# Mutating a minibinder against a Sphingopyxis nuclease

Target, a nuclease from Sphingopyxis: MRDSVEAQRSDCSRIVVHDGDTFRCGGMKVRLVAASGPVDAPEFDTSPRCEADRDGWCDQDLAERARNWLDDMLSGGPVQLNCTGSDRYGRALCRASVNGRDAGDALVAEGFAKIEDRWR

Starting binder: NNKMTYLLLVGNTVYAFTSKKNARKFAENTYKETGMPMMLFIEDSKGKQKAHFIKGIKELYKVLN

Backbone model:
């Protein structure tokens, strides 16, 4: 007999989009990955990366548009995750798709995100 | 409150545990039965979460020792 286990089917039935590259799918915090690697979205002005350092991609208007676009896309149907790693901050690196459309690739194609600069 | 929460993603299903021992046992059995890689999310009482990609038994025991 298996030990007690709490299980729930989750296909991202509750989604909270924080910005254009990070969202929670249920209790799981996910960093979005495109085909070429993790994506970086613009930062909101309230981001710690936009304070004194000013080295982030700080663009309030574009950050809002990226978040809203991603939220709309992920709300269009069941979200499928394919998670194959984690970043140095411990976020799960996942491809996410809705109705066969990859969210990471779409955000990059629309200009709402860039591929992370880890190989430059 | 220093309670840890463990979420194990296997395919499209998430399994939740508050016991490290139960999470380890379940993940071990699941890997032995399916061979599927798994993503383990470990969250502390303050909401700080770390994710670990488990592609084999060695990684499982390293994370859930």
């Amino acid at each position: 007999m298996r030990d007690s286990v709490e299980a729930q089917r989750s296909d991202c039935s509750r989604i909270v989009v924080h910005d254009g590259d990070t969202f929670r799918c249920g209790g799981m915090k996910v960093r979005l990955v495109a085909a070429s690697g993790p994506v970086d979205a613009p930062e909101f002005d309230t981001s710690p990366r936009c304070e004194a350092d000013r080295d982030g991609w700080c663009d309030q208007d574009l950050a809002e548009r990226a978040r809203n676009w991603l939220d709309d896309m992920l709300s269009g149907g069941p979200v499928q995750l394919n998670c194959t790693g984690s970043d140095r901050y411990g976020r799960a690196l996942c491809r996410a798709s809705v109705n066969g459309r990859d969210a990471g690739d779409a955000l990059v194609a629309e200009g709402f995100a860039k591929i992370e600069d880890r190989w430059r | 409150n220093n309670k840890m929460t463990y979420l194990l993603l296997v395919g499209n299903t998430v399994y939740a545990f508050t016991s490290k021992k139960n999470a380890r046992k379940f993940a071990e059995n699941t890997y032995k039965e399916t061979g599927m890689p798994m993503m383990l999310f470990i969250e502390d009482s303050k909401g700080k979460q770390k994710a670990h990609f488990i592609k084999g038994i060695k990684e499982l025991y390293k994370v859930l020792n």

All structures and outcomes here are computed predictions, not experimental measurements.

## Round 1

Ala16Glu + Gln49Leu is likely a major setback from the starting design, our first parent. In the parent, binder Ala16 pairs with the backbone of target Glu6, and binder Gln49 hydrogen-bonds to the backbone of target Gly27 and Lys29. A leucine side chain cannot make such bonds, but the variant has no reliable pose, so either mutation could be responsible.

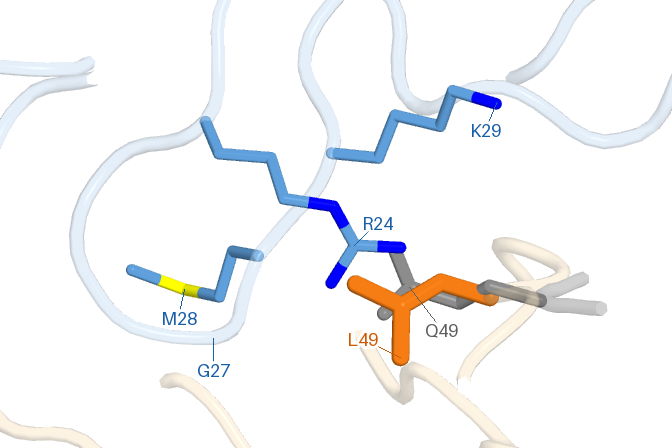
Gln49Leu overlaid on the parent's pose, with the old side chain gray, the new one orange, and target Arg24, Gly27, Met28 and Lys29 blue. These views use one predicted model apiece and draw its polar contacts as dashes; the description keeps to bonds found in a majority of the models.

## Round 2

For Phe41Leu + Glu43Val, the predicted verdict is a large loss. The parent's Phe41 rests against target Met28 and Ala92, and its Glu43 forms a salt bridge with target Arg24. Valine removes that charge while leucine reshapes the packing. The variant cannot be placed with confidence, and the two effects are inseparable.

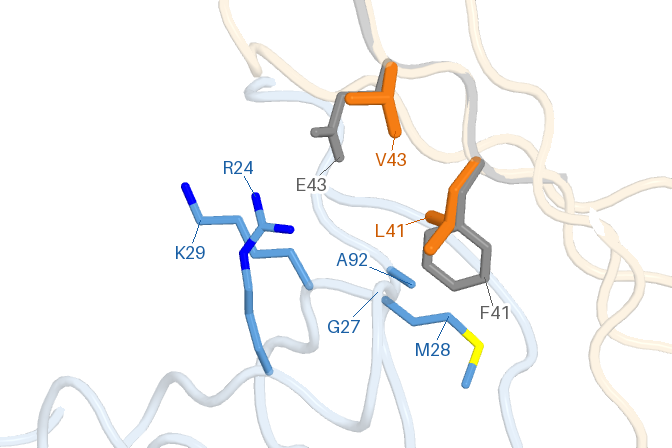
Phe41Leu + Glu43Val on the parent's pose, near target Arg24, Met28 and Ala92.

## Round 3

The computed outcome for Glu43Gln + Gln49Glu, relative to the parent, is a large loss. No dependable pose emerges. Both mutations preserve size, which points to charge and hydrogen bonding: target Arg24 loses its acidic partner, and binder position 49 loses the amide that could donate to the target backbone.

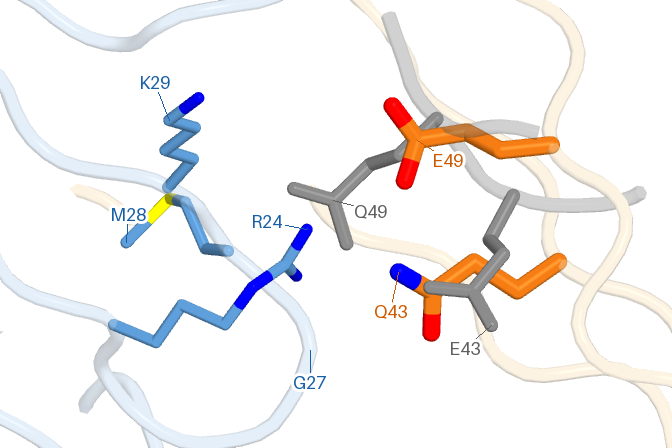
Glu43Gln + Gln49Glu beside target Arg24, Gly27 and Lys29.

## Round 4

With Tyr15His + Phe41Ala, the binder's predicted hold tightens, and this becomes the parent. Binder Tyr15 lay against target Val5 and Ala7, whereas histidine meets target Arg9. Binder Ala41 keeps the contact with target Met28 but not Ala92.

Elsewhere, binder Asn12 engages target Val79 and Gln80, binder Leu7 reaches target Met28, and binder Val14 loses its earlier contacts, including a backbone bond to target Gln8. This suggests that the binder's second strand slides along the target, though neither mutation can be credited alone.

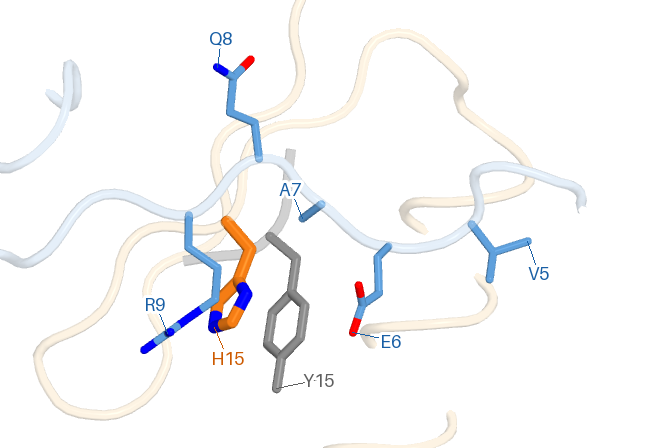
Tyr15His alongside target residues Val5 through Arg9.

## Round 5

Leu8Trp + Leu9Val + Gln49Ile is expected to be a severe setback. In the parent, Leu8 only grazes target Met28, while Leu9 sits against target Met28, Leu81 and Cys83. Valine may be too short for that hydrophobic patch, and isoleucine lacks the hydrogen-bonding amide of binder Gln49. Without a trustworthy pose, both explanations are tentative.

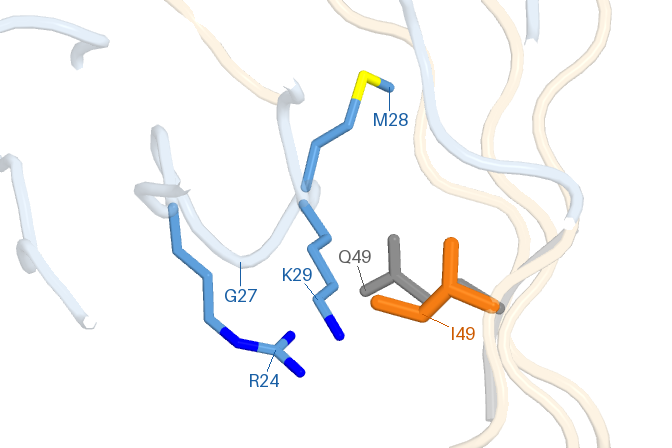
Gln49Ile on the parent's pose, near target Gly27, Met28 and Lys29.

## Round 6

For Leu7Gln + Glu43Ser + Phe53Met, the modelled verdict is a gain, and all three are carried forward. Binder Gln7 retains leucine's packing against target Gly27 and Met28 and adds hydrogen bonds to their backbone, plausibly satisfying exposed polar groups. Binder Glu43 was by now only brushing target Arg24 and Gly27, so serine, which makes no steady contact, probably sacrifices little.

Binder Met53 keeps target Cys83 and Thr84 but gives up Gly85. Meanwhile, binder Gln49 trades its bond to target Gly27 for one to Gly90, and binder Val14 regains target Met28. The gain belongs to the three mutations together.

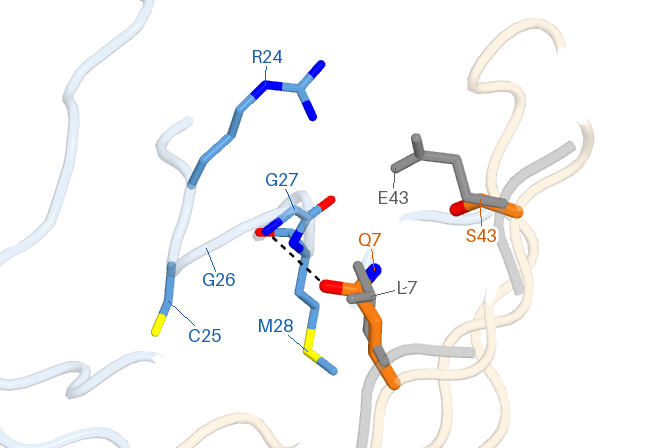
Leu7Gln + Glu43Ser beside target residues Arg24 through Met28.

## Round 7

Against the new parent, the predicted outcome for Phe17Leu + Lys50Met is a large loss. Binder residue 17 still touches target Ala7, and Met50 sits more closely against target Gly90 than lysine did, so local contacts do not explain it. The cost may be indirect: binder Gln7 exchanges its bonds to target Gly27 and Met28 for one to Gly26.

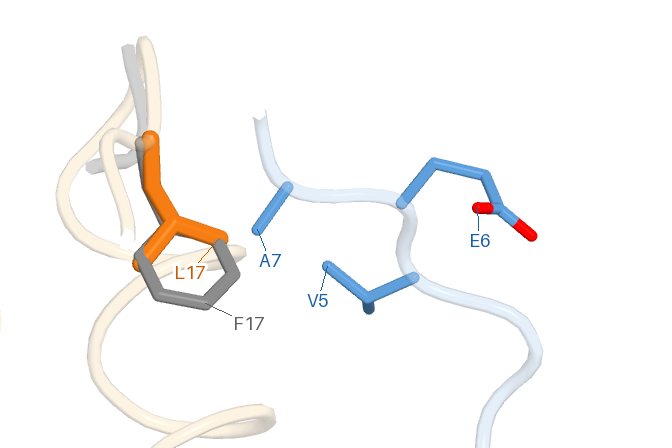
Phe17Leu near target Val5, Glu6 and Ala7.

## Round 8

With Gln7Phe + Thr13Lys + Ala16Glu, the modelled grip loosens sharply. Binder Phe7 touches target Gly27 but cannot supply glutamine's hydrogen bonds. Binder Lys13 only skims target Arg9, where threonine packed, perhaps because like charges repel. Binder Glu16 loses alanine's backbone pairing with target Gln8, and binder Asn12 loses its pairing with target Cys12, suggesting that the strand edge is peeling away.

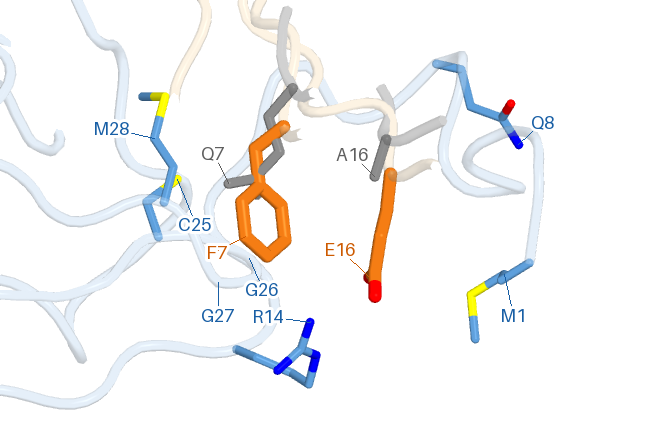
Gln7Phe + Ala16Glu with target Gln8, Gly27 and Met28.

## Round 9

Val14Asn + Gln49Phe + Met53Lys is likely a major setback. The parent's Val14 contacts target Cys25 and Met28, and its Met53 contacts target Cys83 and Thr84. The mutations bring polar groups to these largely nonpolar surfaces and remove the binder amide near target Lys29 and Gly90. That mismatch is a plausible cause, though there is no reliable pose to inspect.

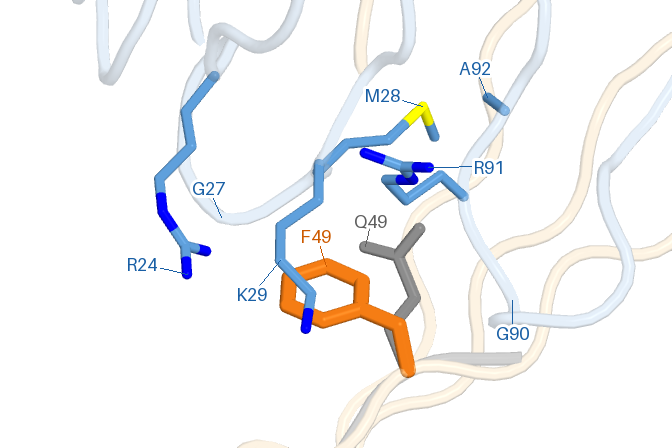
Gln49Phe on the parent's pose, near target Lys29, Gly90 and Arg91.

## Round 10

For Val14Ile + Ala16Arg, the computed verdict is a loss. Binder Ile14 preserves the backbone bond to target Ser10 and the contact with Cys25, but shifts from Met28 to Gly26. Binder Arg16 leans on target Gln8 without alanine's backbone bond, and the bonds from binder Gln7 to target Gly27 and binder Asn12 to target Cys12 also go. Larger side chains may hinder close strand pairing.

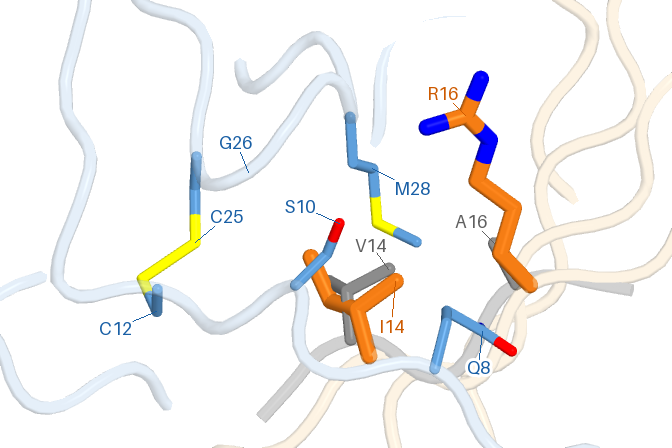
Val14Ile + Ala16Arg with target Gln8, Ser10, Cys25, Gly26 and Met28.

## Round 11

The predicted outcome for Phe17Leu + Gly47Phe, compared with the parent, is a large loss. Binder Leu17 still meets target Ala7, while Phe47 finds no stable partner where glycine grazed target Lys29. Binder Gln7 again slips from target Gly27 and Met28 to Gly26. The echo of round 7 casts suspicion on Phe17Leu, although neither round isolates it.

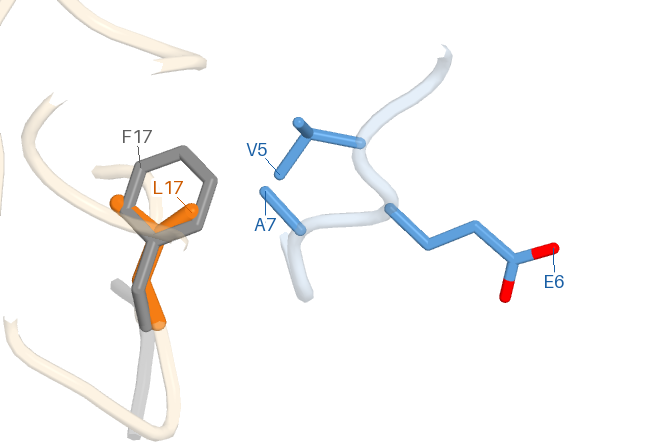
Phe17Leu beside target residues Val5 through Ala7.

## Round 12

With Asn12His + His15Ile + Ala41Trp, the expected hold weakens greatly. The parent's Asn12 bonds to the backbone of target Cys12, Val79 and Leu81, a network histidine may not fit. Isoleucine alters the surface facing target Arg9, and tryptophan could crowd target Met28. The variant's placement is too uncertain to choose among these.

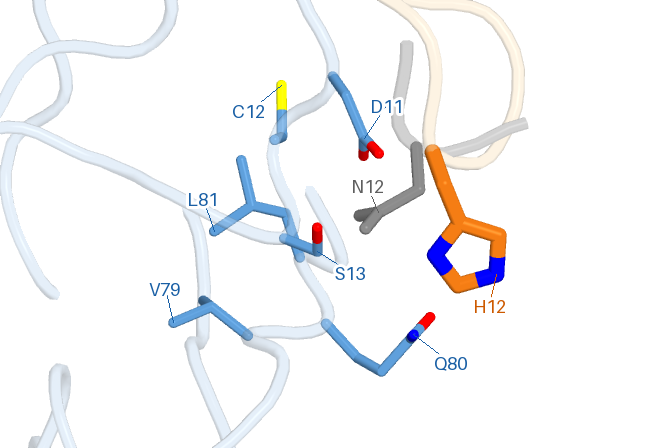
Asn12His on the parent's pose, near target Cys12, Val79, Gln80 and Leu81.

## Round 13

Phe17Ile + Met53Val is predicted to be a serious setback. Binder Ile17 keeps target Ala7, but Val53 contacts target Thr84 and Gly85 and no longer reaches Cys83. Binder Met39 and Ala51 also lose target Gly85 and Arg91, respectively. Methionine's reach may matter, as may the aromatic ring at binder position 17.

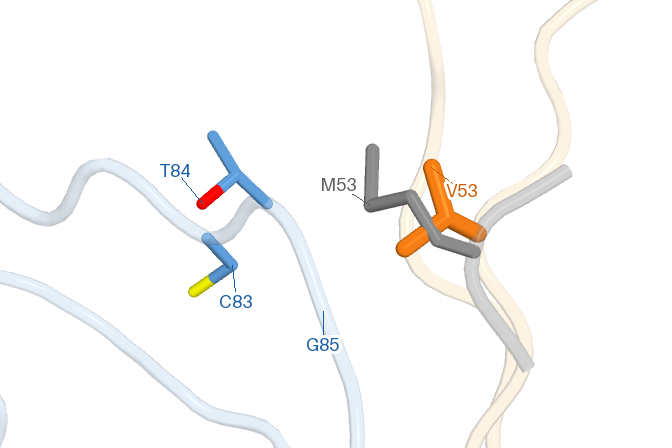
Met53Val against target Cys83, Thr84 and Gly85.

## Round 14

For Ala16Gly + Ala41Leu + Ala51Val, the modelled verdict is a large loss, with no convincing pose. The parent's Ala51 uses its backbone to bond with target Ser86 and Gly90 while nestling against Arg91 and Ala92, so valine may be too bulky. Leucine could likewise crowd target Met28, and glycine could loosen the strand paired with target Gln8.

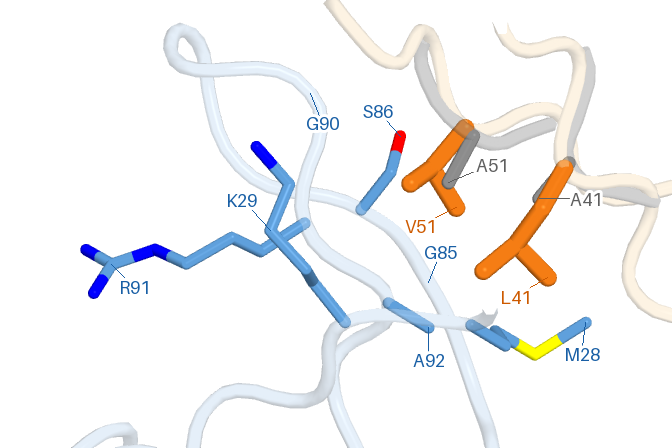
Ala41Leu + Ala51Val on the parent's pose, near target Met28, Ser86, Gly90 and Ala92.

## Round 15

Relative to the parent, the computed outcome for Leu9Asn + Lys50Val is a large loss. Binder Lys50 hardly meets target Gly90, so the likelier cause is placing polar asparagine against target Met28, Leu81 and Cys83. No dependable pose is available to confirm this.

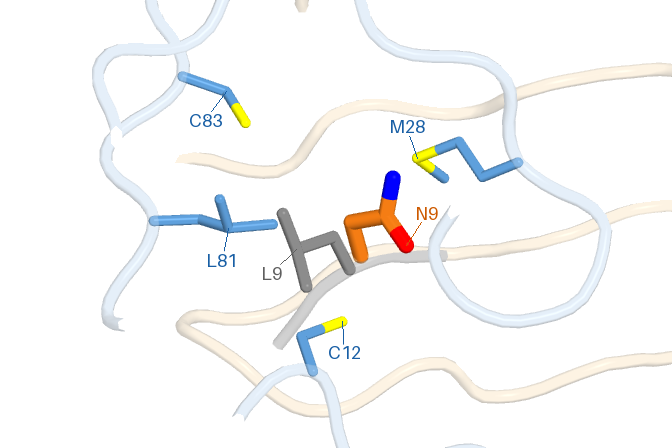
Leu9Asn on the parent's pose, among target Cys12, Met28, Leu81 and Cys83.

## Round 16

With Leu9Ala + Lys50Leu, the predicted grip loosens greatly. Binder Ala9 retains target Met28 but falls short of Leu81 and Cys83, while binder residue 50 stays marginal. Binder Asn12 loses its bonds to target Cys12 and Val79, and binder Gln7 swaps target Gly27 for Gly26 as a bonding partner. Alongside rounds 5 and 15, this suggests that the patch needs leucine's hydrophobic bulk.

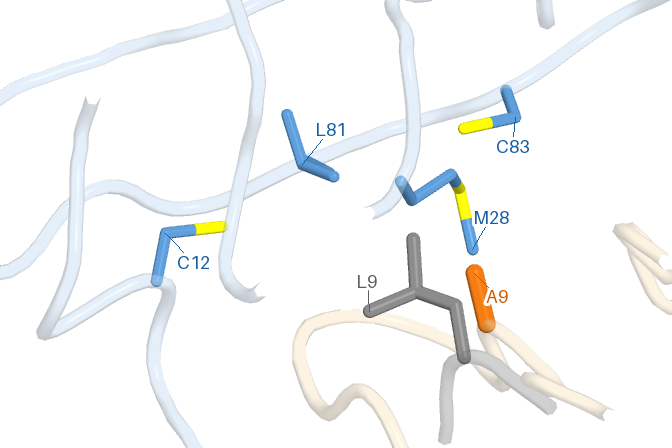
Leu9Ala with target Cys12, Met28, Leu81 and Cys83.

## Round 17

Gln7Ile + Phe17Ala + Gly47Asp is likely a setback. Binder Ile7 lies against target Gly27 and Met28 without glutamine's hydrogen bonds, and binder Ala17 still touches target Ala7. Binder Asp47 gains a salt bridge with target Arg24. That apparently cannot offset the other changes, which include binder Asn12 parting from target Cys12 and binder Val14 from target Met28.

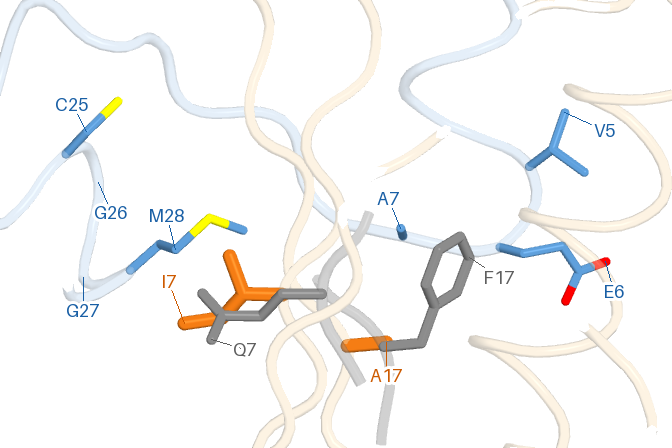
Gln7Ile + Phe17Ala with target Ala7, Gly27 and Met28.

## The best design and what this target wants

The best predicted design comes from round 6 and carries Leu7Gln + Tyr15His + Phe41Ala + Glu43Ser + Phe53Met. Its interface is modelled with confidence.

Final binder: NNKMTYQLLVGNTVHAFTSKKNARKFAENTYKETGMPMMLAISDSKGKQKAHMIKGIKELYKVLN

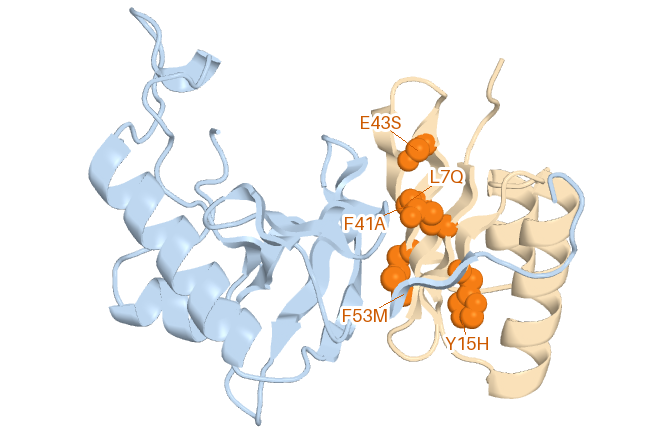
The final complex, with the target pale blue, the binder pale orange and the mutated side chains as orange spheres.

The predictions favor a binder that hydrogen-bonds to the target's backbone around a hydrophobic center. Binder Asn12, Val14 and Ala16 pair backbone to backbone with target Cys12, Ser10 and Gln8, and binder Ala51 does so with target Gly90. Amides at binder positions 7, 12 and 49 appear well suited to other exposed backbone groups. In the center, binder Leu9, Val14, Met39 and Met53 together cover target Cys25, Met28, Leu81 and Cys83.

They also favor keeping alanine at binder positions 16, 41 and 51, histidine at 15 against target Arg9, and phenylalanine at 17, although direct contacts do not explain that last preference. The changes to avoid are smaller or polar residues at position 9, long charged ones at 16, added bulk at 41 or 51, and loss of the amides. Every round combines mutations, so each single-position preference remains an inference.